# Changing a nanobody against ribosomal protein uL23

Target, large ribosomal subunit protein uL23: MSKRVLIRPYVTEKTTQQMQEGKYSFMCGLDATKTEIRRAVEHRYDGVEVEDVRTQVVPGKRRRQFRDGNMIEGRTSGFKKAIVDLDPDGEQIDFFEGI

Starting binder, a nanobody (VHH): QVQLQESGGGLVQAGGSLRLSCAASGRTFSIFNMGWFRQAPGKEREFVTAILRIGGRTNYADSVKGRFTISRDNAKNTAYLQMNSLKPEDTAVYYCAGVATSPSPSGGIEYYWGQGTQVTVSS

A model of the two together, with the target as the first chain:
């Protein structure tokens, strides 16, 4: 059973602009390595060639809640953001696979 | 909000050609990746082709490579599908689709569909 490497596209205003430069961002599992991410992207998106993978851990956010009159502190889950550069001579990601 | 409207479908003999159009309204067309899908009776909808918003980059299903050509004209807000060397197996309802990226609660990927146009290829 393989671990969860690619979770979903990571879309913000900045990453949408980066797609014009062939740079695609993904939310990935915290344990995903750059090699696993490259392999997963090339497997999921036929014909793409990954030139580079950069990763950044995005830590979970601290949350405070009142529960039964008490302050309880917790943390949301973090994730790994990957920025993937595709070879311009290869296929690009059109996102129709998400249909 | 975006509306996609296909046109150009019809009946054509095997070996013939047909050109489909997909006109978009409601938003600037140039922000979309555009694509065509088709669905034959009793089968699942399948990908035919896509053209990226950047510079005419295209993808084709193996079954249509060399016969179909997708293009776009951003000034007319229209995508085209030129279908040549048509076969009876190409008979289907053809759907235009658009994909735009934007920040949103749905994860920032928005999908739009036309209503479909019938293409029938007779032997």
């Amino acid at each position: 059973m393989s671990k969860r490497v690619l979770i979903r596209p990571y879309v913000t205003e900045k990453t949408t602009q980066q797609m014009q430069e062939g740079k695609y961002s993904f939310m990935c599992g915290l344990d995903a390595t750059k090699t696993e991410i490259r392999r997963a992207v090339e497997h999921r998106y036929d014909g793409v060639e990954v030139e580079d993978v950069r990763t950044q851990v995005v830590p979970g956010k601290r949350r405070r809640q009142f529960r039964d009159g008490n302050m309880i502190e917790g943390r949301t889950s973090g994730f790994k953001k990957a920025i993937v550069d595709l070879d311009p001579d290869g296929e690009q990601i059109d996102f129709f696979e998400g249909i | 909000q975006v509306q996609l409207q296909e046109s150009g479908g019809g009946l054509v003999q095997a070996g013939g050609s047909l050109r489909l159009s997909c006109a978009a309204s409601g938003r600037t067309f140039s922000i979309f990746n555009m694509g065509w899908f088709r669905q034959a009776p009793g089968k699942e909808r399948e990908f035919v082709t896509a053209i990226l918003r950047i510079g005419g980059r295209t993808n084709y299903a193996d079954s249509v490579k060399g016969r179909f050509t997708i293009s776009r004209d951003n000034a007319k807000n229209t995508a085209y599908l030129q279908m040549n060397s048509l076969k009876p197996e190409d008979t289907a309802v053809y759907y235009c689709a658009g994909v735009a990226t934007s920040p949103s609660p749905s994860g920032g990927i928005e999908y739009y569909w036309g209503q479909g146009t019938q293409v029938t290829v007779s032997s």

The site on the target combines a helix carrying Glu13, Thr16, Met19 and Gln20, the neighbouring stretch from Arg8 to Thr12, and a C-terminal loop from Pro88 to Ile99. The nanobody meets it with its three binding loops (CDR1, CDR2 and CDR3) and part of its framework. Numbering runs sequentially along each chain and follows no antibody scheme.

All structures and binding effects here are computed, not measured, and may be mistaken. Each variant changes the parent sequence, meaning the best binder design so far.

## 1. Val99Lys and Gly108Phe

Q: In CDR3, Val99 rests against target Phe96, and Gly108 grazes target Val11. What do Val99Lys and Gly108Phe do together?

A: The pair is predicted to be deleterious. No reliable complex emerges. A charge beside an aromatic ring or added bulk at the glycine could each be responsible.

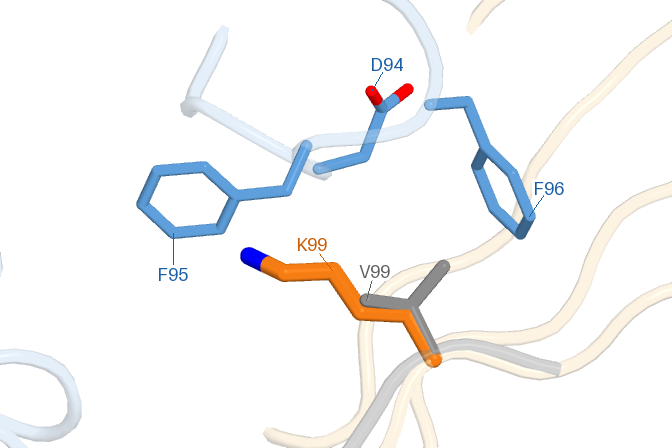
Val99Lys on the parent's pose, with the old side chain gray, the new one orange, and target Asp94, Phe95 and Phe96 blue. Each close-up shows one of several predicted models, with close polar atoms joined by dashes; the text follows the consensus of the predictions, so the two can differ.

## 2. Gly108Arg

Q: Binder Gly108 only brushes target Val11. How does Gly108Arg fare alone?

A: Predicted binding is reduced. The binder's placement is uncertain, perhaps because the loop needs glycine's small size or flexibility.

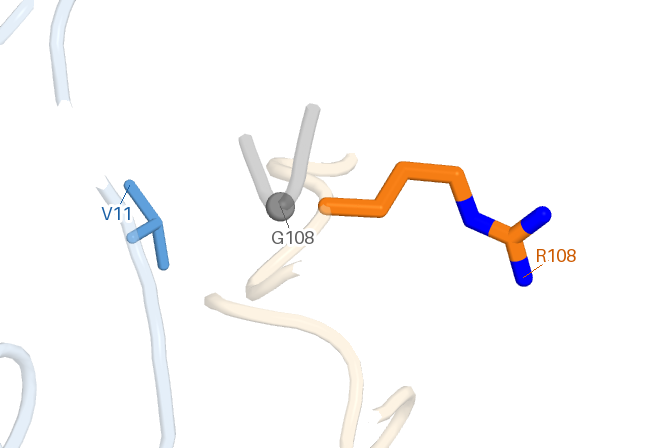
Gly108Arg on the parent's pose, beside target Val11.

## 3. Ile109Glu

Q: CDR3's Ile109 lies against target Val11 and Phe95. What follows from Ile109Glu?

A: The change is predicted to be deleterious. There is no dependable pose to inspect. In this parent sequence, a carboxylate may be a poor trade for a nonpolar contact.

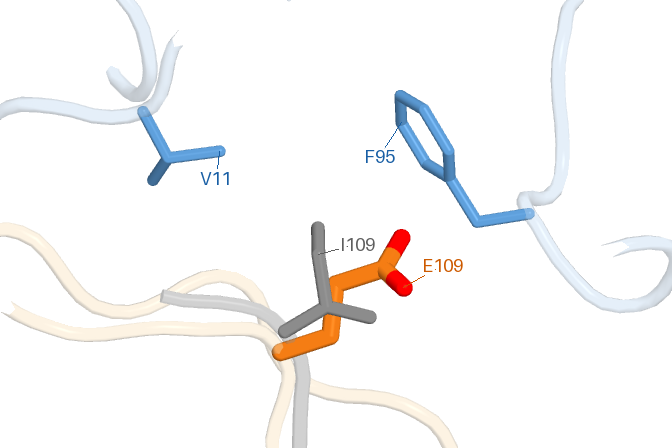
Ile109Glu on the parent's pose, with target Val11 and Phe95.

## 4. Gly35His

Q: Gly35 in CDR1 just reaches target Phe96. What is the effect of Gly35His?

A: Predicted binding is reduced. The modelled complex is unreliable, possibly because there is too little room for a ring here.

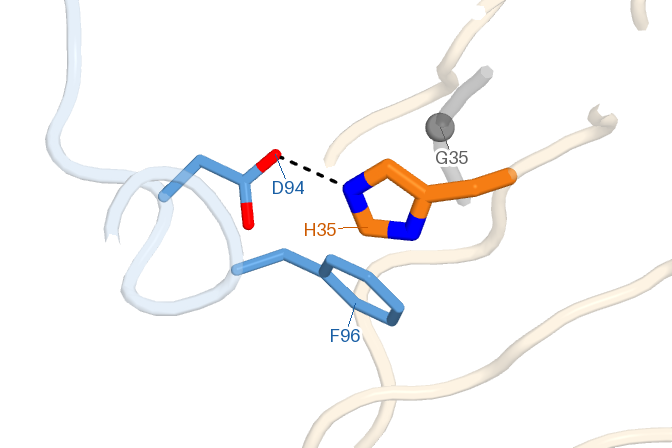
Gly35His with target Asp94 and Phe96.

## 5. Gly35Asp

Q: What about Gly35Asp, a smaller, acidic replacement for the same glycine beside target Phe96?

A: This too is predicted to be deleterious. No clear pose results. Repulsion from target Asp94 may contribute, but crowding would explain both histidine and aspartate.

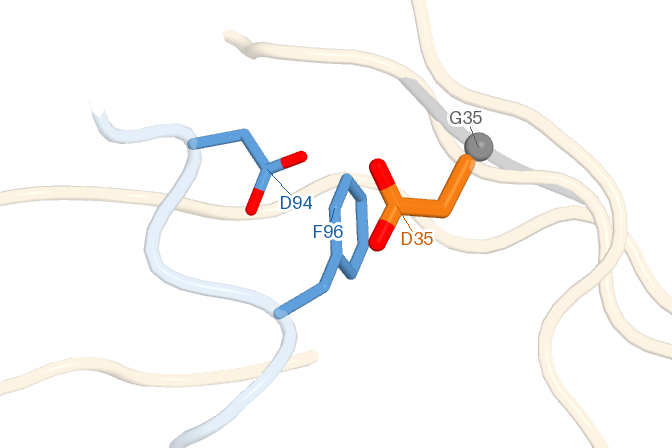
Gly35Asp on the parent's pose, near target Asp94 and Phe96.

## 6. Val99Ile and Pro103Gly

Q: In CDR3, Val99 contacts target Phe96 and Pro103 contacts target Glu13. How do Val99Ile and Pro103Gly fare?

A: Together they reduce predicted binding. The new contacts cannot be read with confidence. Isoleucine may crowd the ring, or glycine may loosen a loop that proline stiffens.

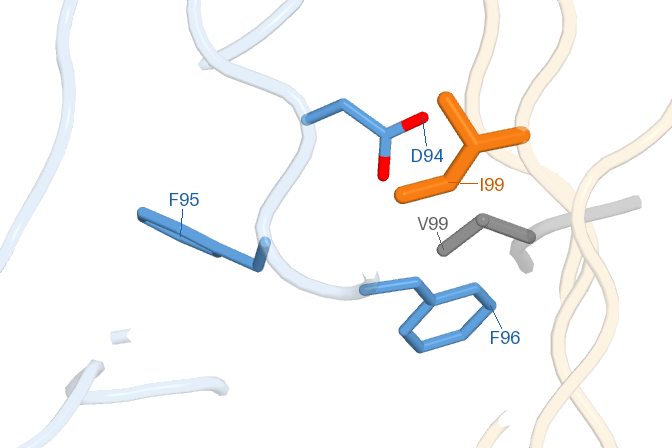
Val99Ile with target Asp94, Phe95 and Phe96.

## 7. Thr101Asn and Tyr111Val

Q: CDR3's Thr101 hydrogen-bonds to target Thr16. Binder Tyr111 bonds to the backbone of target Phe95 and touches target Gly98 and Ile99. What do Thr101Asn and Tyr111Val do?

A: They are predicted to be deleterious. No trustworthy pose is found. Valine lacks tyrosine's reach and hydroxyl, a likely cost, though asparagine may also matter.

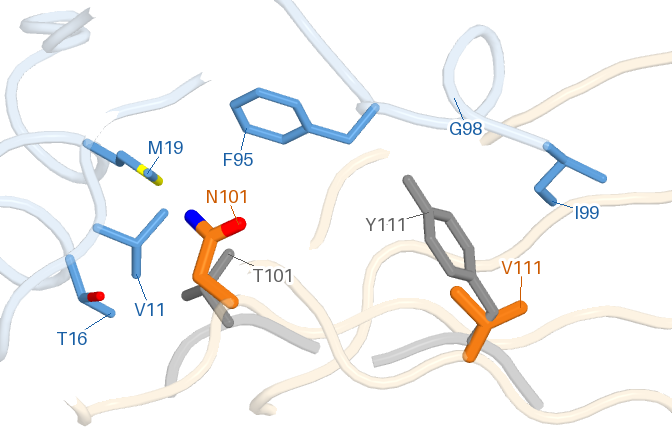
Thr101Asn and Tyr111Val on the parent's pose, with target Thr16, Phe95, Gly98 and Ile99.

## 8. Asn33Gln

Q: Asn33 in CDR1 hydrogen-bonds to the backbone of target Asp94. What happens when Asn33Gln lengthens it by one carbon?

A: Predicted binding is improved, and the change joins the parent sequence. Gln33 bonds to target Asp94 and the backbone of target Phe95, and rests on target Phe96. The pose shifts: binder Phe32 gains target Val11 and Phe95, while binder Leu52 trades target Gln92 and Asp94 for Met19. The longer amide plausibly allows a better seating.

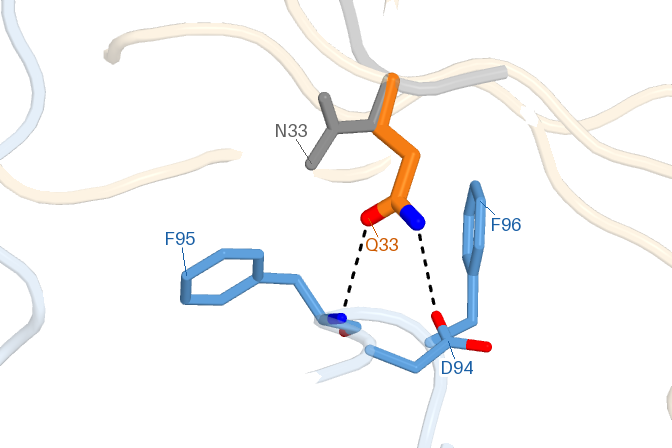
Asn33Gln, overlaid in the variant's pose, with target Asp94, Phe95 and Phe96.

## 9. Arg53Asn and Ile109Glu

Q: Arg53 in CDR2 has no consistent target contact, and binder Ile109 now touches target Pro9 and Phe95. What do Arg53Asn and Ile109Glu do?

A: The pair is predicted to be beneficial, and both are carried forward. Asn53 meets target Gln20, and Glu109 lies against target Val11 and Phe95, presumably through its carbon stem. Binder Gln33 exchanges its bond to target Asp94 for one to the backbone of target Ile93.

Ile109Glu alone reduces predicted binding in variant 3. Either the shifted pose accommodates it or Arg53Asn outweighs its cost, and this variant cannot tell which.

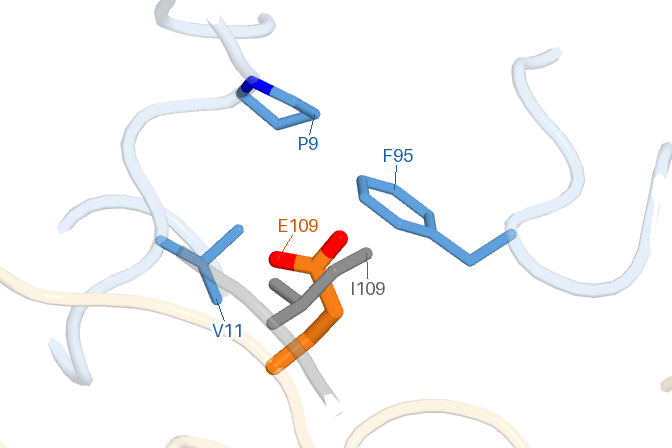
Ile109Glu with target Pro9, Val11 and Phe95.

## 10. Arg57Lys

Q: CDR2's Arg57 hydrogen-bonds to the backbone of target Pro88 and Gly90 and leans on target Gln92. What does Arg57Lys, which keeps the charge, do?

A: Predicted binding is greatly reduced. The binder finds no convincing position. Arginine's broad guanidinium group can bridge backbone carbonyls in a way that lysine's single amine probably cannot.

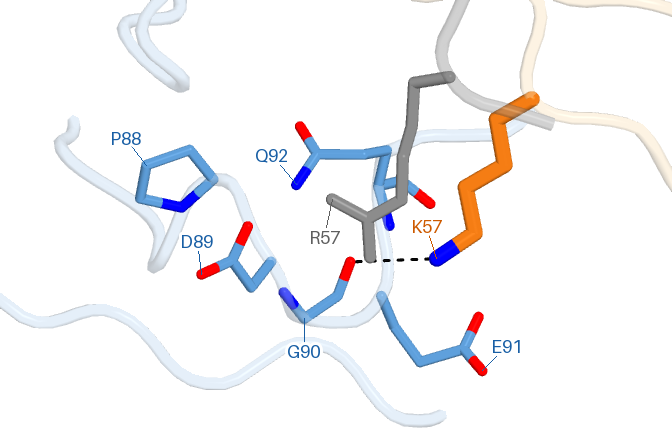
Arg57Lys beside the target loop from Pro88 to Gln92.

## 11. Phe29Asp and Ser106Asp

Q: Phe29 in CDR1 skims target Glu13, and the backbone of CDR3's Ser106 bonds to target Arg8. How do Phe29Asp and Ser106Asp fare?

A: They are predicted to be strongly deleterious. Asp29 makes no lasting contact, while Asp106 forms a salt bridge and a backbone hydrogen bond with target Arg4. Binder Arg57 gains hydrogen bonds, but binder Gln33 loses its bond to target Ile93 and its packing against target Phe95. These mixed contacts do not explain so large a drop.

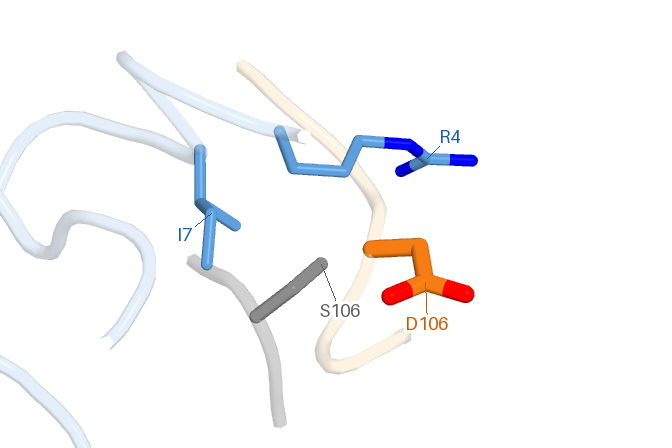
Ser106Asp, overlaid in the variant's pose, with target Arg4 and Ile7.

## 12. Gly55Ser and Arg57Glu

Q: In CDR2, Gly55 lightly touches target Gln20, and Arg57 holds the backbone of target Pro88 and Gly90. What follows from Gly55Ser and Arg57Glu?

A: Predicted binding is sharply reduced. The pose is unresolved. Glutamate cannot donate hydrogen bonds to carbonyls, so losing arginine is the likelier cause, though serine is not tested alone.

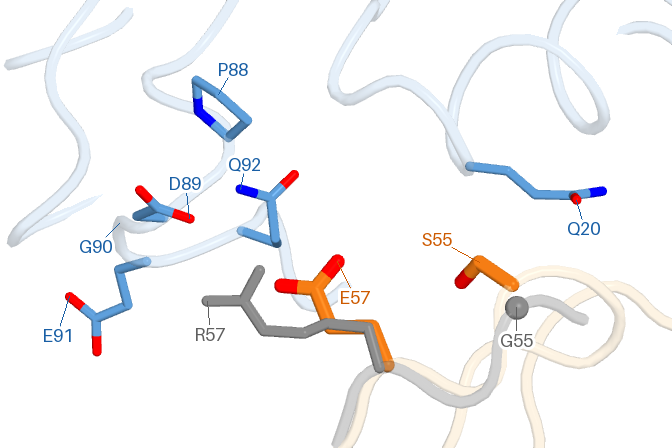
Gly55Ser and Arg57Glu on the parent's pose, with target Gln20 and Pro88 to Gln92.

## 13. Gly108Arg

Q: Binder Gly108 now shares a backbone-to-backbone hydrogen bond with target Val11. How does Gly108Arg fare in this parent sequence?

A: It is predicted to be strongly deleterious. Arg108 lies against target Arg8, and the backbone bond is gone. Like charges may repel, and the side chain probably prevents the close approach that glycine allows.

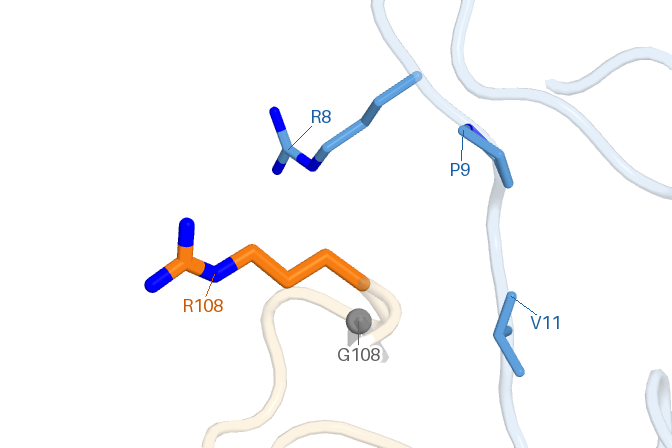
Gly108Arg with target Arg8, Pro9 and Val11.

## 14. Ile54Ser and Gly107Trp

Q: CDR2's Ile54 rests on target Gln20, while CDR3's Gly107 grazes target Arg8, Val11 and Thr12. What do Ile54Ser and Gly107Trp do?

A: They greatly reduce predicted binding. No reliable arrangement appears. Tryptophan may not fit where the loop runs close to the target, but a cost from serine cannot be excluded.

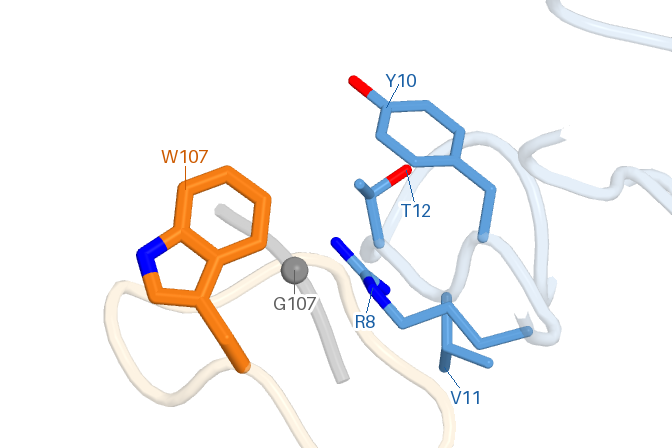
Gly107Trp on the parent's pose, with target Arg8, Tyr10, Val11 and Thr12.

## 15. Phe32Tyr and Gly35Pro

Q: In CDR1, Phe32 sits among target Val11, Thr16, Met19 and Phe95, and Gly35 brushes target Phe96. What is the effect of Phe32Tyr with Gly35Pro?

A: The combination is predicted to be highly deleterious. Its contacts are uncertain. Tyrosine may bury a hydroxyl in a mostly nonpolar patch, and proline may crowd the site or distort the binder's backbone.

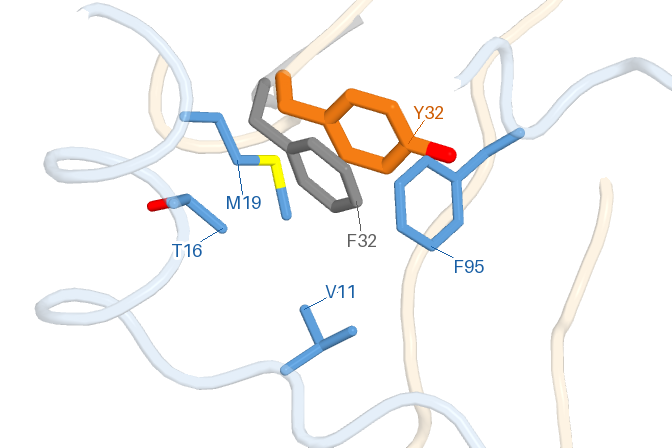
Phe32Tyr on the parent's pose, among target Val11, Thr16, Met19 and Phe95.

## 16. Arg57Ile and Asn59Pro

Q: CDR2 hydrogen-bonds to the backbone of target Pro88 and Gly90 through Arg57, and to target Asp94 through Asn59. How do Arg57Ile and Asn59Pro fare?

A: Predicted binding is much reduced. No credible pose remains. Neither new side chain can hydrogen-bond, which probably weakens the hold on the target's loop.

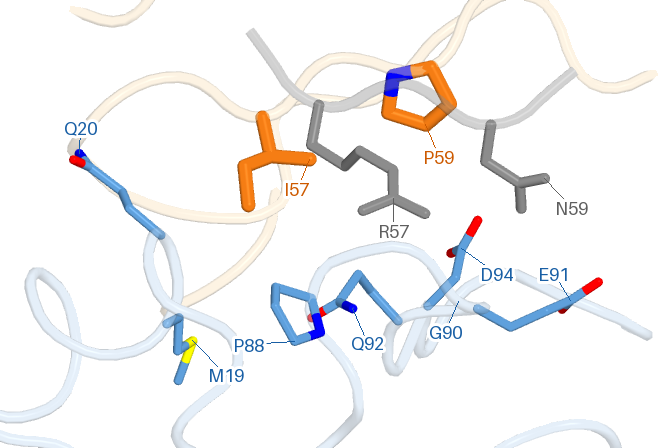
Arg57Ile and Asn59Pro with target Pro88, Gly90, Gln92 and Asp94.

## 17. Gly108Ala and Tyr111His

Q: Binder Gly108 bonds to the backbone of target Val11. Binder Tyr111 bonds to that of target Phe95 and contacts target Phe95, Phe96 and Ile99. What do Gly108Ala and Tyr111His do?

A: They are predicted to be strongly deleterious. The complex cannot be placed reliably. Even a methyl group may disturb the loop, or histidine may fall short of tyrosine's contacts.

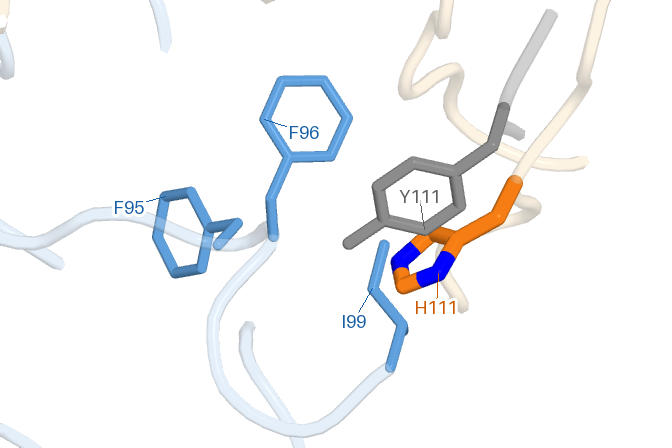
Tyr111His with target Phe95, Phe96 and Ile99.

## 18. Gln33Thr

Q: Binder Gln33 bonds to the backbone of target Ile93 and Phe95 and lies against the latter. What follows from Gln33Thr?

A: Predicted binding is greatly reduced. No dependable pose emerges. Threonine is probably too short to span these backbone groups, consistent with glutamine's advantage over asparagine.

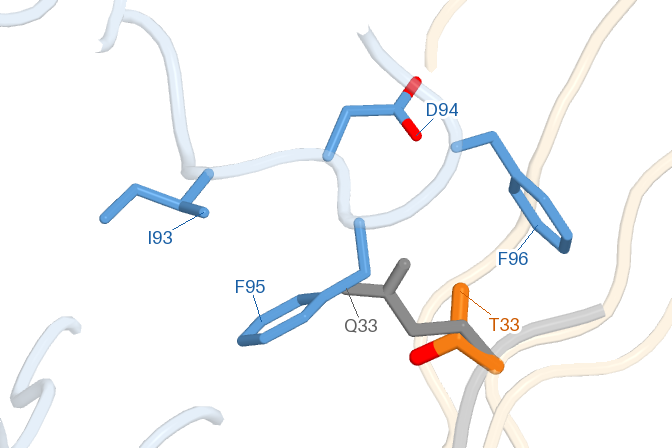
Gln33Thr on the parent's pose, beside target Ile93 to Phe96.

## 19. Ile54Ala and Gly55Tyr

Q: In CDR2, Ile54 contacts target Gln20, which Gly55 only just reaches. What do Ile54Ala and Gly55Tyr do?

A: The pair is predicted to be beneficial, and both changes are kept. Ala54 touches target Gln92. Tyr55 bonds to the backbone of target Glu21 and lies against target Glu21, Gly22, Pro88 and Gln92. Binder Asn53 leaves target Gln20 and bonds to the backbone of target Thr16.

Tyrosine seems to bridge the helix end and the C-terminal loop, and alanine may make room for it, but their contributions are not separated.

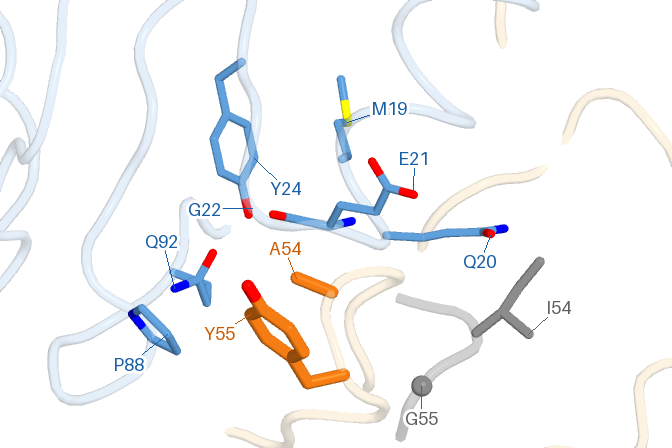
Ile54Ala and Gly55Tyr, overlaid in the variant's pose, with target Gln20, Glu21, Gly22, Pro88 and Gln92.

## The resulting design and what the target favors

The best design overall is variant 19: QVQLQESGGGLVQAGGSLRLSCAASGRTFSIFQMGWFRQAPGKEREFVTAILNAYGRTNYADSVKGRFTISRDNAKNTAYLQMNSLKPEDTAVYYCAGVATSPSPSGGEEYYWGQGTQVTVSS

It carries Asn33Gln, Arg53Asn, Ile54Ala, Gly55Tyr and Ile109Glu. Its predicted binding is greatly improved over the start, and its interface is modelled with confidence.

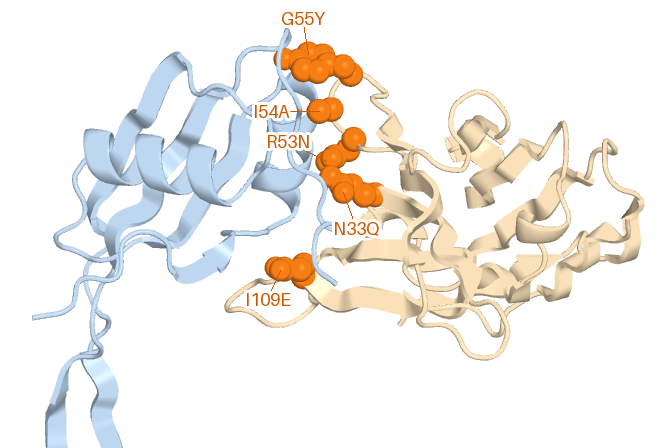
The final complex, with the target pale blue, the binder pale orange, and side chains that differ from the start as orange spheres.

The predictions favor a nonpolar cradle for target Phe95, Phe96 and Ile99. The binder supplies it with aromatic Phe37, Phe47, Tyr111 and Trp113 and compact Ala50, Ala97 and Val99. Binder Phe32 extends this surface to target Val11, Thr16 and Met19.

They also favor side chains with the length and shape to hydrogen-bond to the target's backbone. The clearest cases are glutamine at binder position 33 and arginine at 57, where even lysine is a poor substitute. Binder Tyr111 adds another backbone bond and binder Asn59 engages target Asp94, though both are tested only in pairs.

In CDR2, the favored arrangement is Asn53, small Ala54 and aromatic Tyr55, reaching between the target's helix and loop. These also come from paired changes, as does binder Glu109, whose own value is unsettled.

The predictions argue against replacing binder Gly35 or Gly108 and, less certainly, against bulk at Gly107 or charge at Val99. A glycine with little contact need not mark spare room, and a new salt bridge at the rim does not by itself mean better predicted binding.